Mutating a minibinder against a bacterial HPr protein

Our target is a bacterial HPr family phosphocarrier protein: MGSAGGEHRVEVTIGNRLGLHARASAKLVALSNRFRSEISITKGGVCVNGKSILGVMMLAAAKGERLTLTARGDDAEAAVTALAGLIADRFGEEA

We start from this 82-residue minibinder: EIERFEDLRELLIIFQDDTNELHRDYRHGRRGFERRFRRIVRIVDRRFERQLRHAGDREFDEFLRLLDRQVDLIIRFIRRNR

Co-folded model of the target and the binder:
Amino acid sequence: MGSAGGEHRVEVTIGNRLGLHARASAKLVALSNRFRSEISITKGGVCVNGKSILGVMMLAAAKGERLTLTARGDDAEAAVTALAGLIADRFGEEA
Amino acid sequence: EIERFEDLRELLIIFQDDTNELHRDYRHGRRGFERRFRRIVRIVDRRFERQLRHAGDREFDEFLRLLDRQVDLIIRFIRRNR
């Protein structure tokens, strides 16, 4: 489970029509950069830096695909919670 | 404003030139592309972080559309050359 100053994980599903295209990825990276934790996003065994716009876009995550959000650091729980919320809100885009 | 556009445009030109070069080159340039690609990733990530404070700007939205196009080209190139 979660630990103090440790690692936190959440599974999420992409719900917006265009998936992790540039605008959605930009919102995700902007939010990730607000946290001190290291942030990783995994799709199908491929793991990328959640603070890298090219890394995130290269996942090519589409609507319906599952991602694992992982954060490590003092604010890790807050980080994954915020990122999961952004994804659940479909980045403010249409389904 | 103009300076931000020129920085992003220059980055995309370099990005597009590298992609076009590998598209026209044979597989011999693959290791060079990977090294150059990693450098470009670091440059884009650093410059993009500076631009995040201007999210919602029309010119930034145009940059995002160009970035989408370039990333799609890179993904297709990588898939063709595996």
């Amino acid at each position: 489970m979660g630990s103090a100053g440790g690692e936190h994980r959440v599974e999420v599903t992409i719900g917006n029509r265009l998936g992790l295209h540039a605008r959605a990825s930009a919102k995700l990276v902007a939010l990730s950069n607000r946290f001190r934790s290291e942030i990783s996003i995994t799709k199908g065994g491929v793991c990328v830096n959640g603070k890298s716009i090219l890394g995130v876009m290269m996942l090519a995550a589409a609507k319906g695909e599952r991602l694992t959000l992982t954060a490590r650091g003092d604010d890790a729980e807050a980080a994954v919670t915020a990122l999961a919320g952004l994804i659940a809100d479909r980045f403010g885009e249409e389904a | 404003e103009i300076e931000r556009f020129e920085d992003l445009r220059e980055l995309l030109i370099i990005f597009q030139d590298d992609t076009n070069e590998l598209h026209r080159d044979y597989r011999h340039g693959r290791r060079g592309f990977e090294r150059r690609f990693r450098r470009i990733v670091r440059i884009v990530d650093r410059r993009f972080e500076r631009q995040l404070r201007h999210a919602g700007d029309r010119e930034f939205d145009e940059f995002l559309r160009l970035l989408d196009r370039q990333v799609d080209l890179i993904i297709r190139f990588i898939r063709r050359n595996r």

The site is mostly helical. The target's Ile53, Leu54, Met57 and Met58 form a hydrophobic patch, extended by Ala22, Ala26 and Val29, while His21, Arg23, Asn33, Lys51 and Ser52 supply polar groups. The binder meets it mainly with helices 2 and 3. Every structure and binding effect here comes from computation rather than measurement. Each mutant is made from the best design so far, the template, which changes only when a mutant improves on it.

1. We begin with L52I and L67A, and predicted affinity is much lower. In the template, Leu52 on helix 2 rests against target Val29 and Ala30, and Leu67 on helix 3 against target Met57. The mutant cannot be placed reliably. Reshaping one hydrophobic contact while shortening another may loosen both helices.

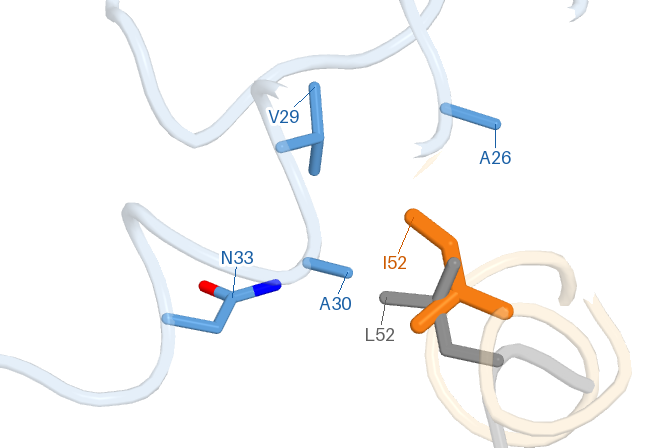
L52I, with the old side chain gray, the new one orange, and target Ala26, Val29, Ala30 and Asn33 blue. Each close-up shows one of several predicted models, with close polar atoms joined by dashes; the text goes by what most predictions agree on, which may be fewer bonds.

2. V41M, E49S and L64D give far lower predicted affinity, with no dependable pose. Binder Val41 originally touches target Leu54, and Glu49 grazes target Asn33. Binder Leu64 covers target Ala22 and Arg23, so aspartate there may put charge where packing is needed.

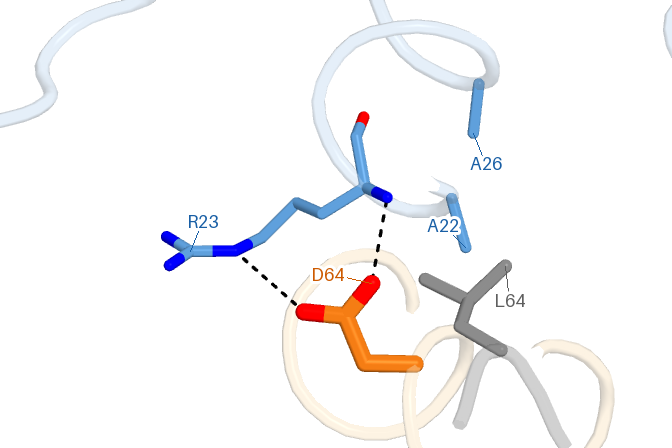
L64D beside target Ala22, Arg23 and Ala26.

3. With D45E, E49Q and D68S, predicted affinity drops sharply. The template's Asp45 hydrogen-bonds to target Ser52 and the Ile53 backbone, and its Asp68 to the target's Ala22 backbone, while its Glu49 is marginal. Such bonds depend on reach, which may explain why the mutant's placement is uncertain.

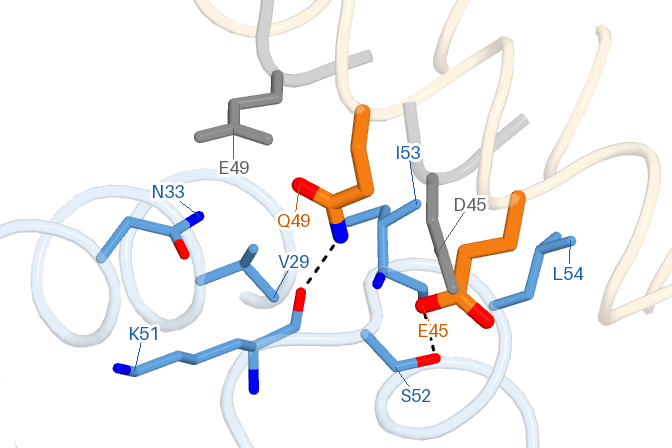
D45E and E49Q near target Asn33, Ser52 and Ile53.

4. V44I with L64Q lowers predicted affinity. The template's Val44 lies against target Leu54. Isoleucine adds bulk there, while glutamine makes the contact with target Ala22 and Arg23 more polar. Without a trustworthy pose, we cannot say which matters.

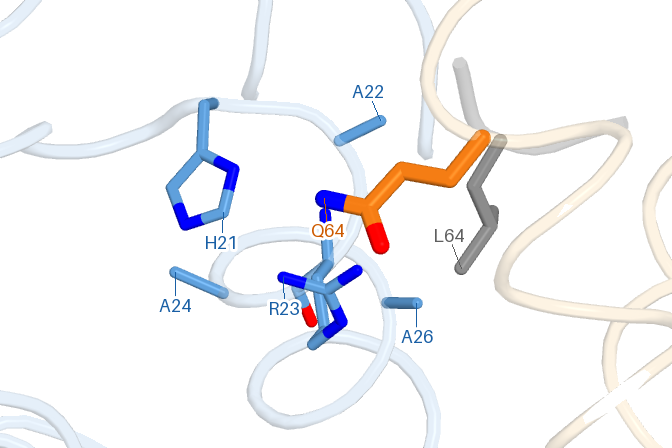
L64Q laid onto the template's pose, near target Ala22, Arg23 and Ala26.

5. V41I with L64F raises predicted affinity. Binder Ile41 keeps the contact with target Leu54, and Phe64 reaches target Ala26 as well as Ala22 and Arg23. The broad ring may cover these small alanines better. Elsewhere, binder Ala55 gains a backbone hydrogen bond to target Arg23, although binder Phe48 loses packing. Both mutations enter the template.

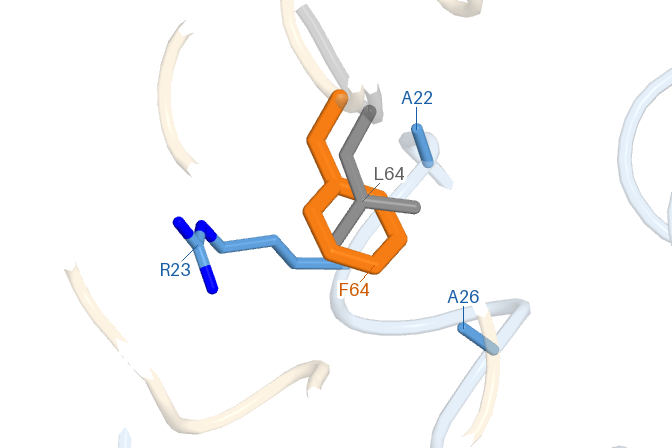
L64F beside target Ala22, Arg23 and Ala26.

6. For L52F and A55V, predicted affinity is lower. Binder position 52 gives up target Ala26 and Ile53 and only brushes Ala30. In the binder's loop, Val55 keeps the backbone bond to target Arg23 but loses alanine's packing on Arg23, Ala26 and Lys27. The larger side chains seem to fit less well.

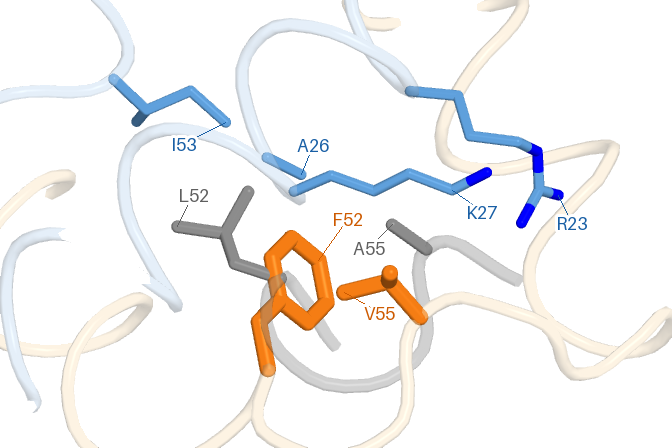
A55V and L52F with target Arg23, Ala26, Lys27 and Ile53.

7. Next come F37Q and D68T, with much lower predicted affinity and no reliable placement. Glutamine replaces a helix 2 ring that lies on target Met58. Threonine removes the carboxylate that bonds to the target's Ala22 backbone. Either loss could be responsible.

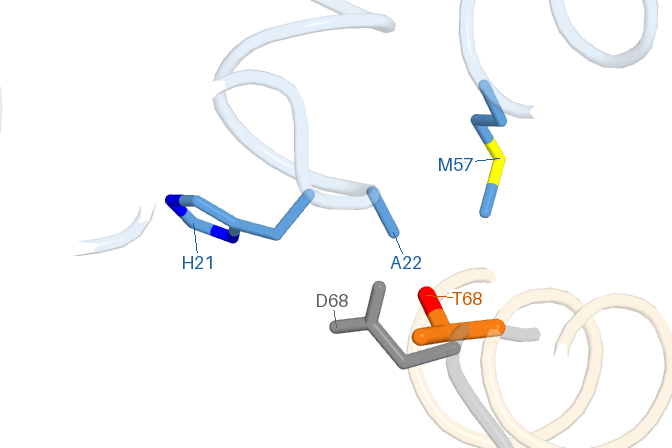
D68T near target His21, Ala22 and Met57.

8. E1S, E49Q and Q51A together give higher predicted affinity. None of these positions holds a steady contact in the current template. Afterward, binder Gln49 hydrogen-bonds to target Asn33, while the other two remain unengaged. That pairing of amides is a plausible cause, though it is not isolated. We carry all three forward.

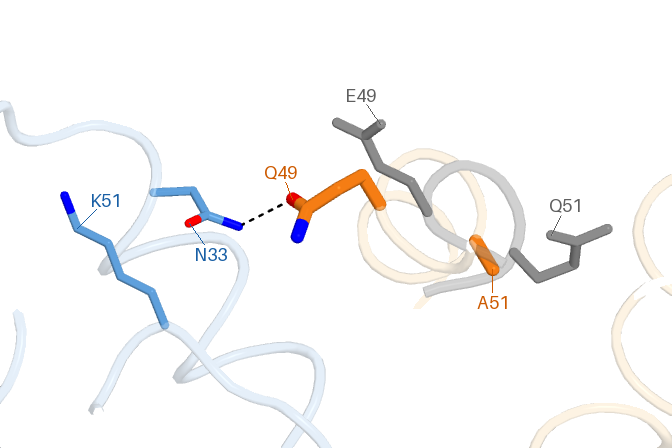
E49Q and Q51A with target Asn33 and Lys51.

9. I40Y, D45Y and F60D send predicted affinity far lower. Binder Asp45's hydrogen bonds disappear, as do the light touches of Ile40 on target Leu54 and Phe60 on target Arg23. No replacement makes a lasting contact. The binder shifts, perhaps to accommodate the tyrosines, and its Phe15, Phe37 and Ile41 lose their hold on the hydrophobic patch.

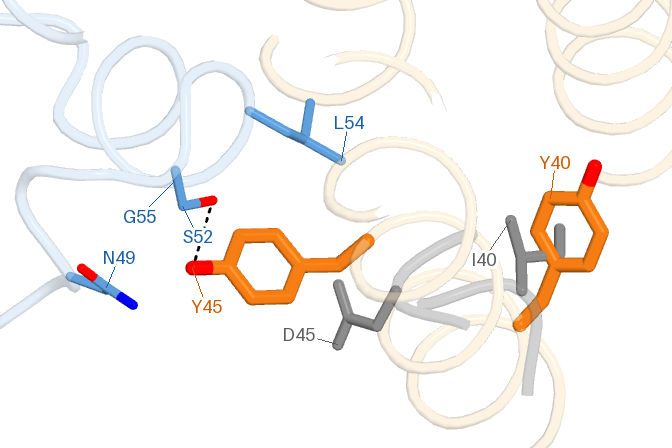
D45Y and I40Y near target Ser52, Leu54 and Gly55, with the old binder laid onto the new pose.

10. Combining D45S, I74M and I75Y makes predicted affinity much lower and leaves the pose unresolved. Both helix 3 isoleucines originally contact target Met58. Their replacements may disturb that fit, and serine may be too short to reproduce aspartate's bonds to target Ser52 and Ile53.

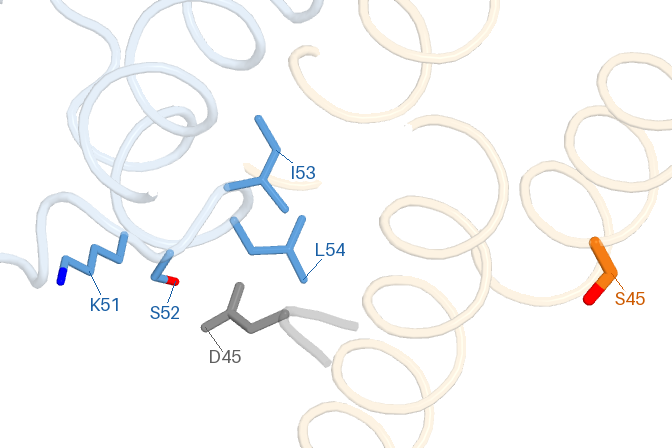
D45S laid onto the template's pose, near target Ser52, Ile53 and Leu54.

11. With A55L and I74L, predicted affinity is lower. Binder position 55 still meets target Arg23, Ala26 and Lys27, and position 74 still meets target Met58, so these contacts do not explain it. The cost may be indirect, since binder Asp57 loses its backbone bond to target Arg23 and helix 2 repacks.

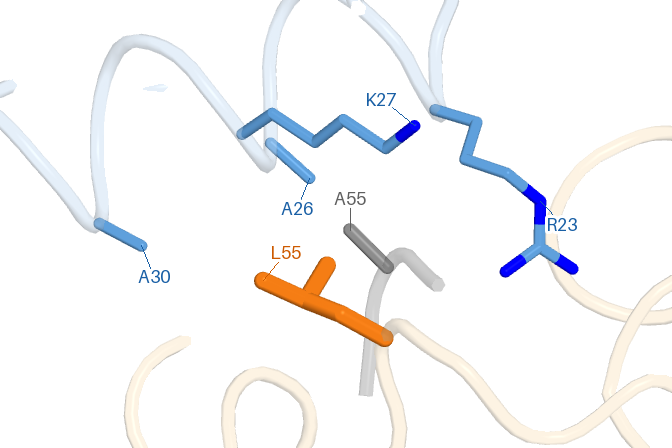
A55L beside target Arg23, Ala26, Lys27 and Ala30.

12. D45T, L52Y and D68T lower predicted affinity greatly, and no convincing pose emerges. Both hydrogen-bonding aspartates become branched, neutral residues. A bulky tyrosine also replaces the leucine that sits against target Ala26, Val29 and Ile53, so polar and hydrophobic contacts probably suffer together.

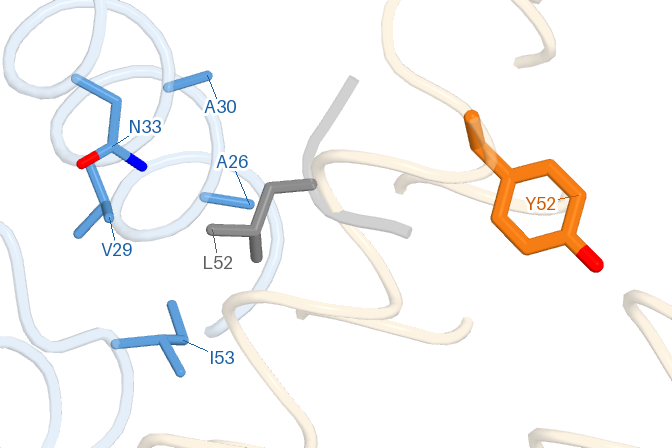
L52Y laid onto the template's pose, near target Ala26, Val29 and Ile53.

13. Q49S and V71I leave predicted affinity about the same. Binder position 49 loses its bond to target Asn33, while position 71 on helix 3 extends from target Met57 to Met58 as well. Binder Asp45 also gains a bond to the target's Leu54 backbone. Gains and losses may cancel, and we keep the template.

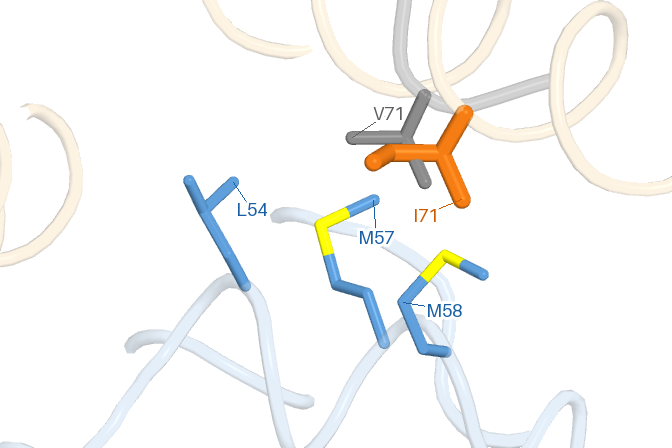
V71I beside target Leu54, Met57 and Met58.

14. For D45N, D61E and L67V, predicted affinity is far lower. Binder Asn45 preserves aspartate's hydrogen bonds, though not its charge. On helix 3, the longer Glu61 loses the salt bridge to target Arg23, and the shorter Val67 keeps target Ala22 but no longer reaches Met57. Binder Phe15, Phe37 and Gln49 lose contacts too. Even conservative mutations can apparently be costly in combination.

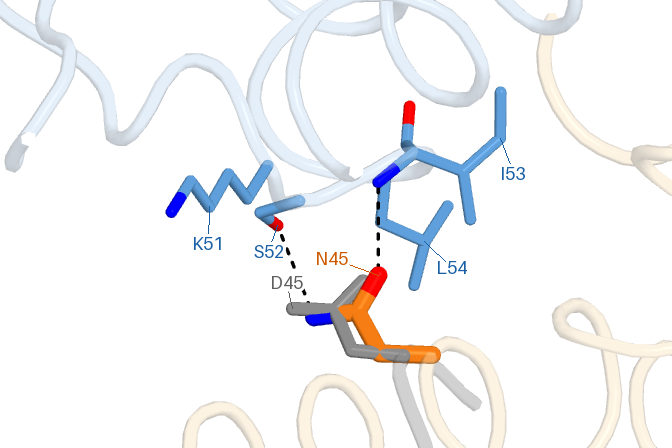
D45N beside target Lys51, Ser52, Ile53 and Leu54.

15. F60A and I75L make predicted affinity much higher. Alanine removes a ring that only skims target Arg23, and leucine keeps the contact with target Met58. Binder Asp45 gains a bond to the target's Leu54 backbone, and binder Phe48 settles on that leucine, while binder Val44 and Leu52 lose some packing. The benefit may come from this reseating. Both mutations join the template.

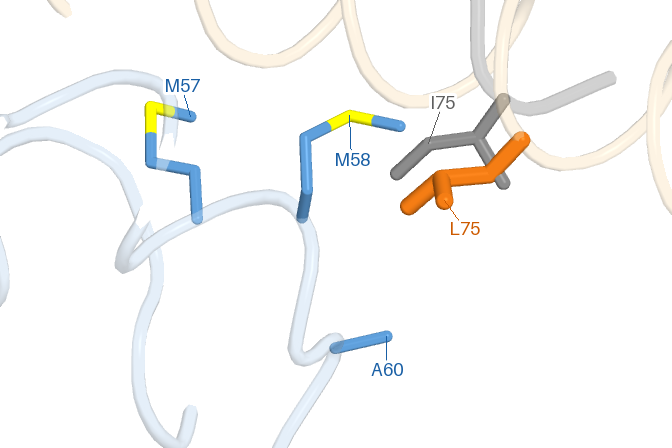
I75L near target Met57, Met58 and Ala60.

16. R24E with L67M gives much lower predicted affinity. Position 24, on binder helix 1, has no stable contact either way. Binder Met67 keeps target Met57 but trades Ala22 for Leu54, and binder Gln49 loses its packing on target Val29. These changes hardly explain so large a drop, though methionine's flexibility or the charge reversal may contribute.

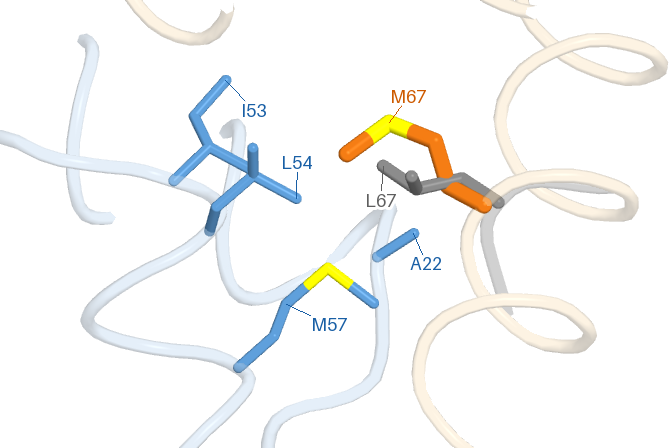
L67M among target Ala22, Ile53, Leu54 and Met57.

17. With F37L and I74A, predicted affinity falls steeply. Binder Phe37 lies against target Met58, whereas leucine scarcely reaches it, and binder position 74 only grazes that methionine before and after. Binder Asp45 also loses its bond to the target's Leu54 backbone. Shrinking both side chains probably leaves Met58 poorly covered.

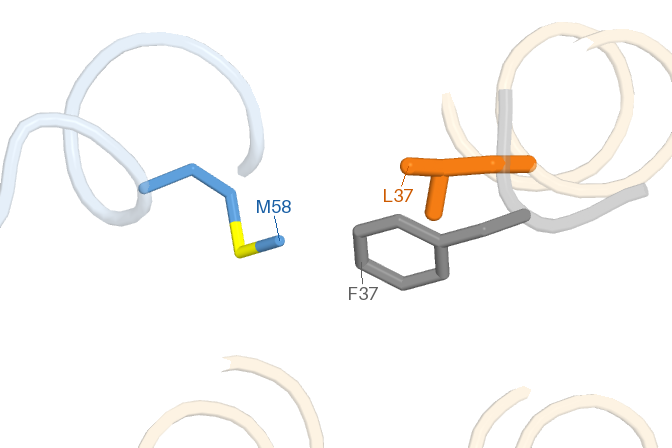
F37L beside target Met58.

Our best design is mutant 15, whose predicted affinity is far higher than that of the start and whose interface is modelled with confidence. It carries E1S, V41I, E49Q, Q51A, F60A, L64F and I75L.

Here is its sequence: SIERFEDLRELLIIFQDDTNELHRDYRHGRRGFERRFRRIIRIVDRRFQRALRHAGDREADEFFRLLDRQVDLILRFIRRNR

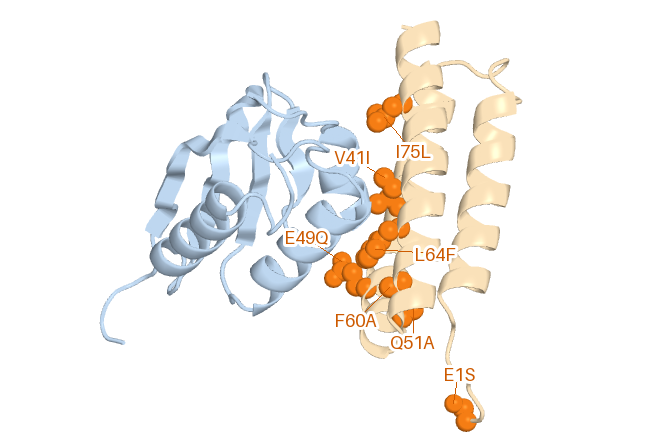
The final complex, with the target pale blue, the binder pale orange, and side chains that differ from the start as orange spheres.

So what does this target want? The predictions favor close hydrophobic cover of its patch. Binder Phe15, Ile41 and Phe48 surround target Leu54, binder Leu67 and Val71 meet target Met57, and binder Phe37 and Leu75 meet target Met58. An aromatic ring at binder position 64 spans target Ala22, Arg23 and Ala26.

Around that core, they favor polar groups with matching reach. Binder Asp45 bonds to target Ser52 and the Ile53 and Leu54 backbone, and binder Asp68 to the target's Ala22 backbone. Binder Asp61 pairs with target Arg23. Binder Gln49 bonds to target Asn33, although that contact appears more negotiable.

The predictions argue against replacing those aspartates, putting polar residues at binder position 64, adding bulk at 52 or 55, or giving up Phe37 or Leu67. Because every mutant changes several residues, each of these preferences remains an inference.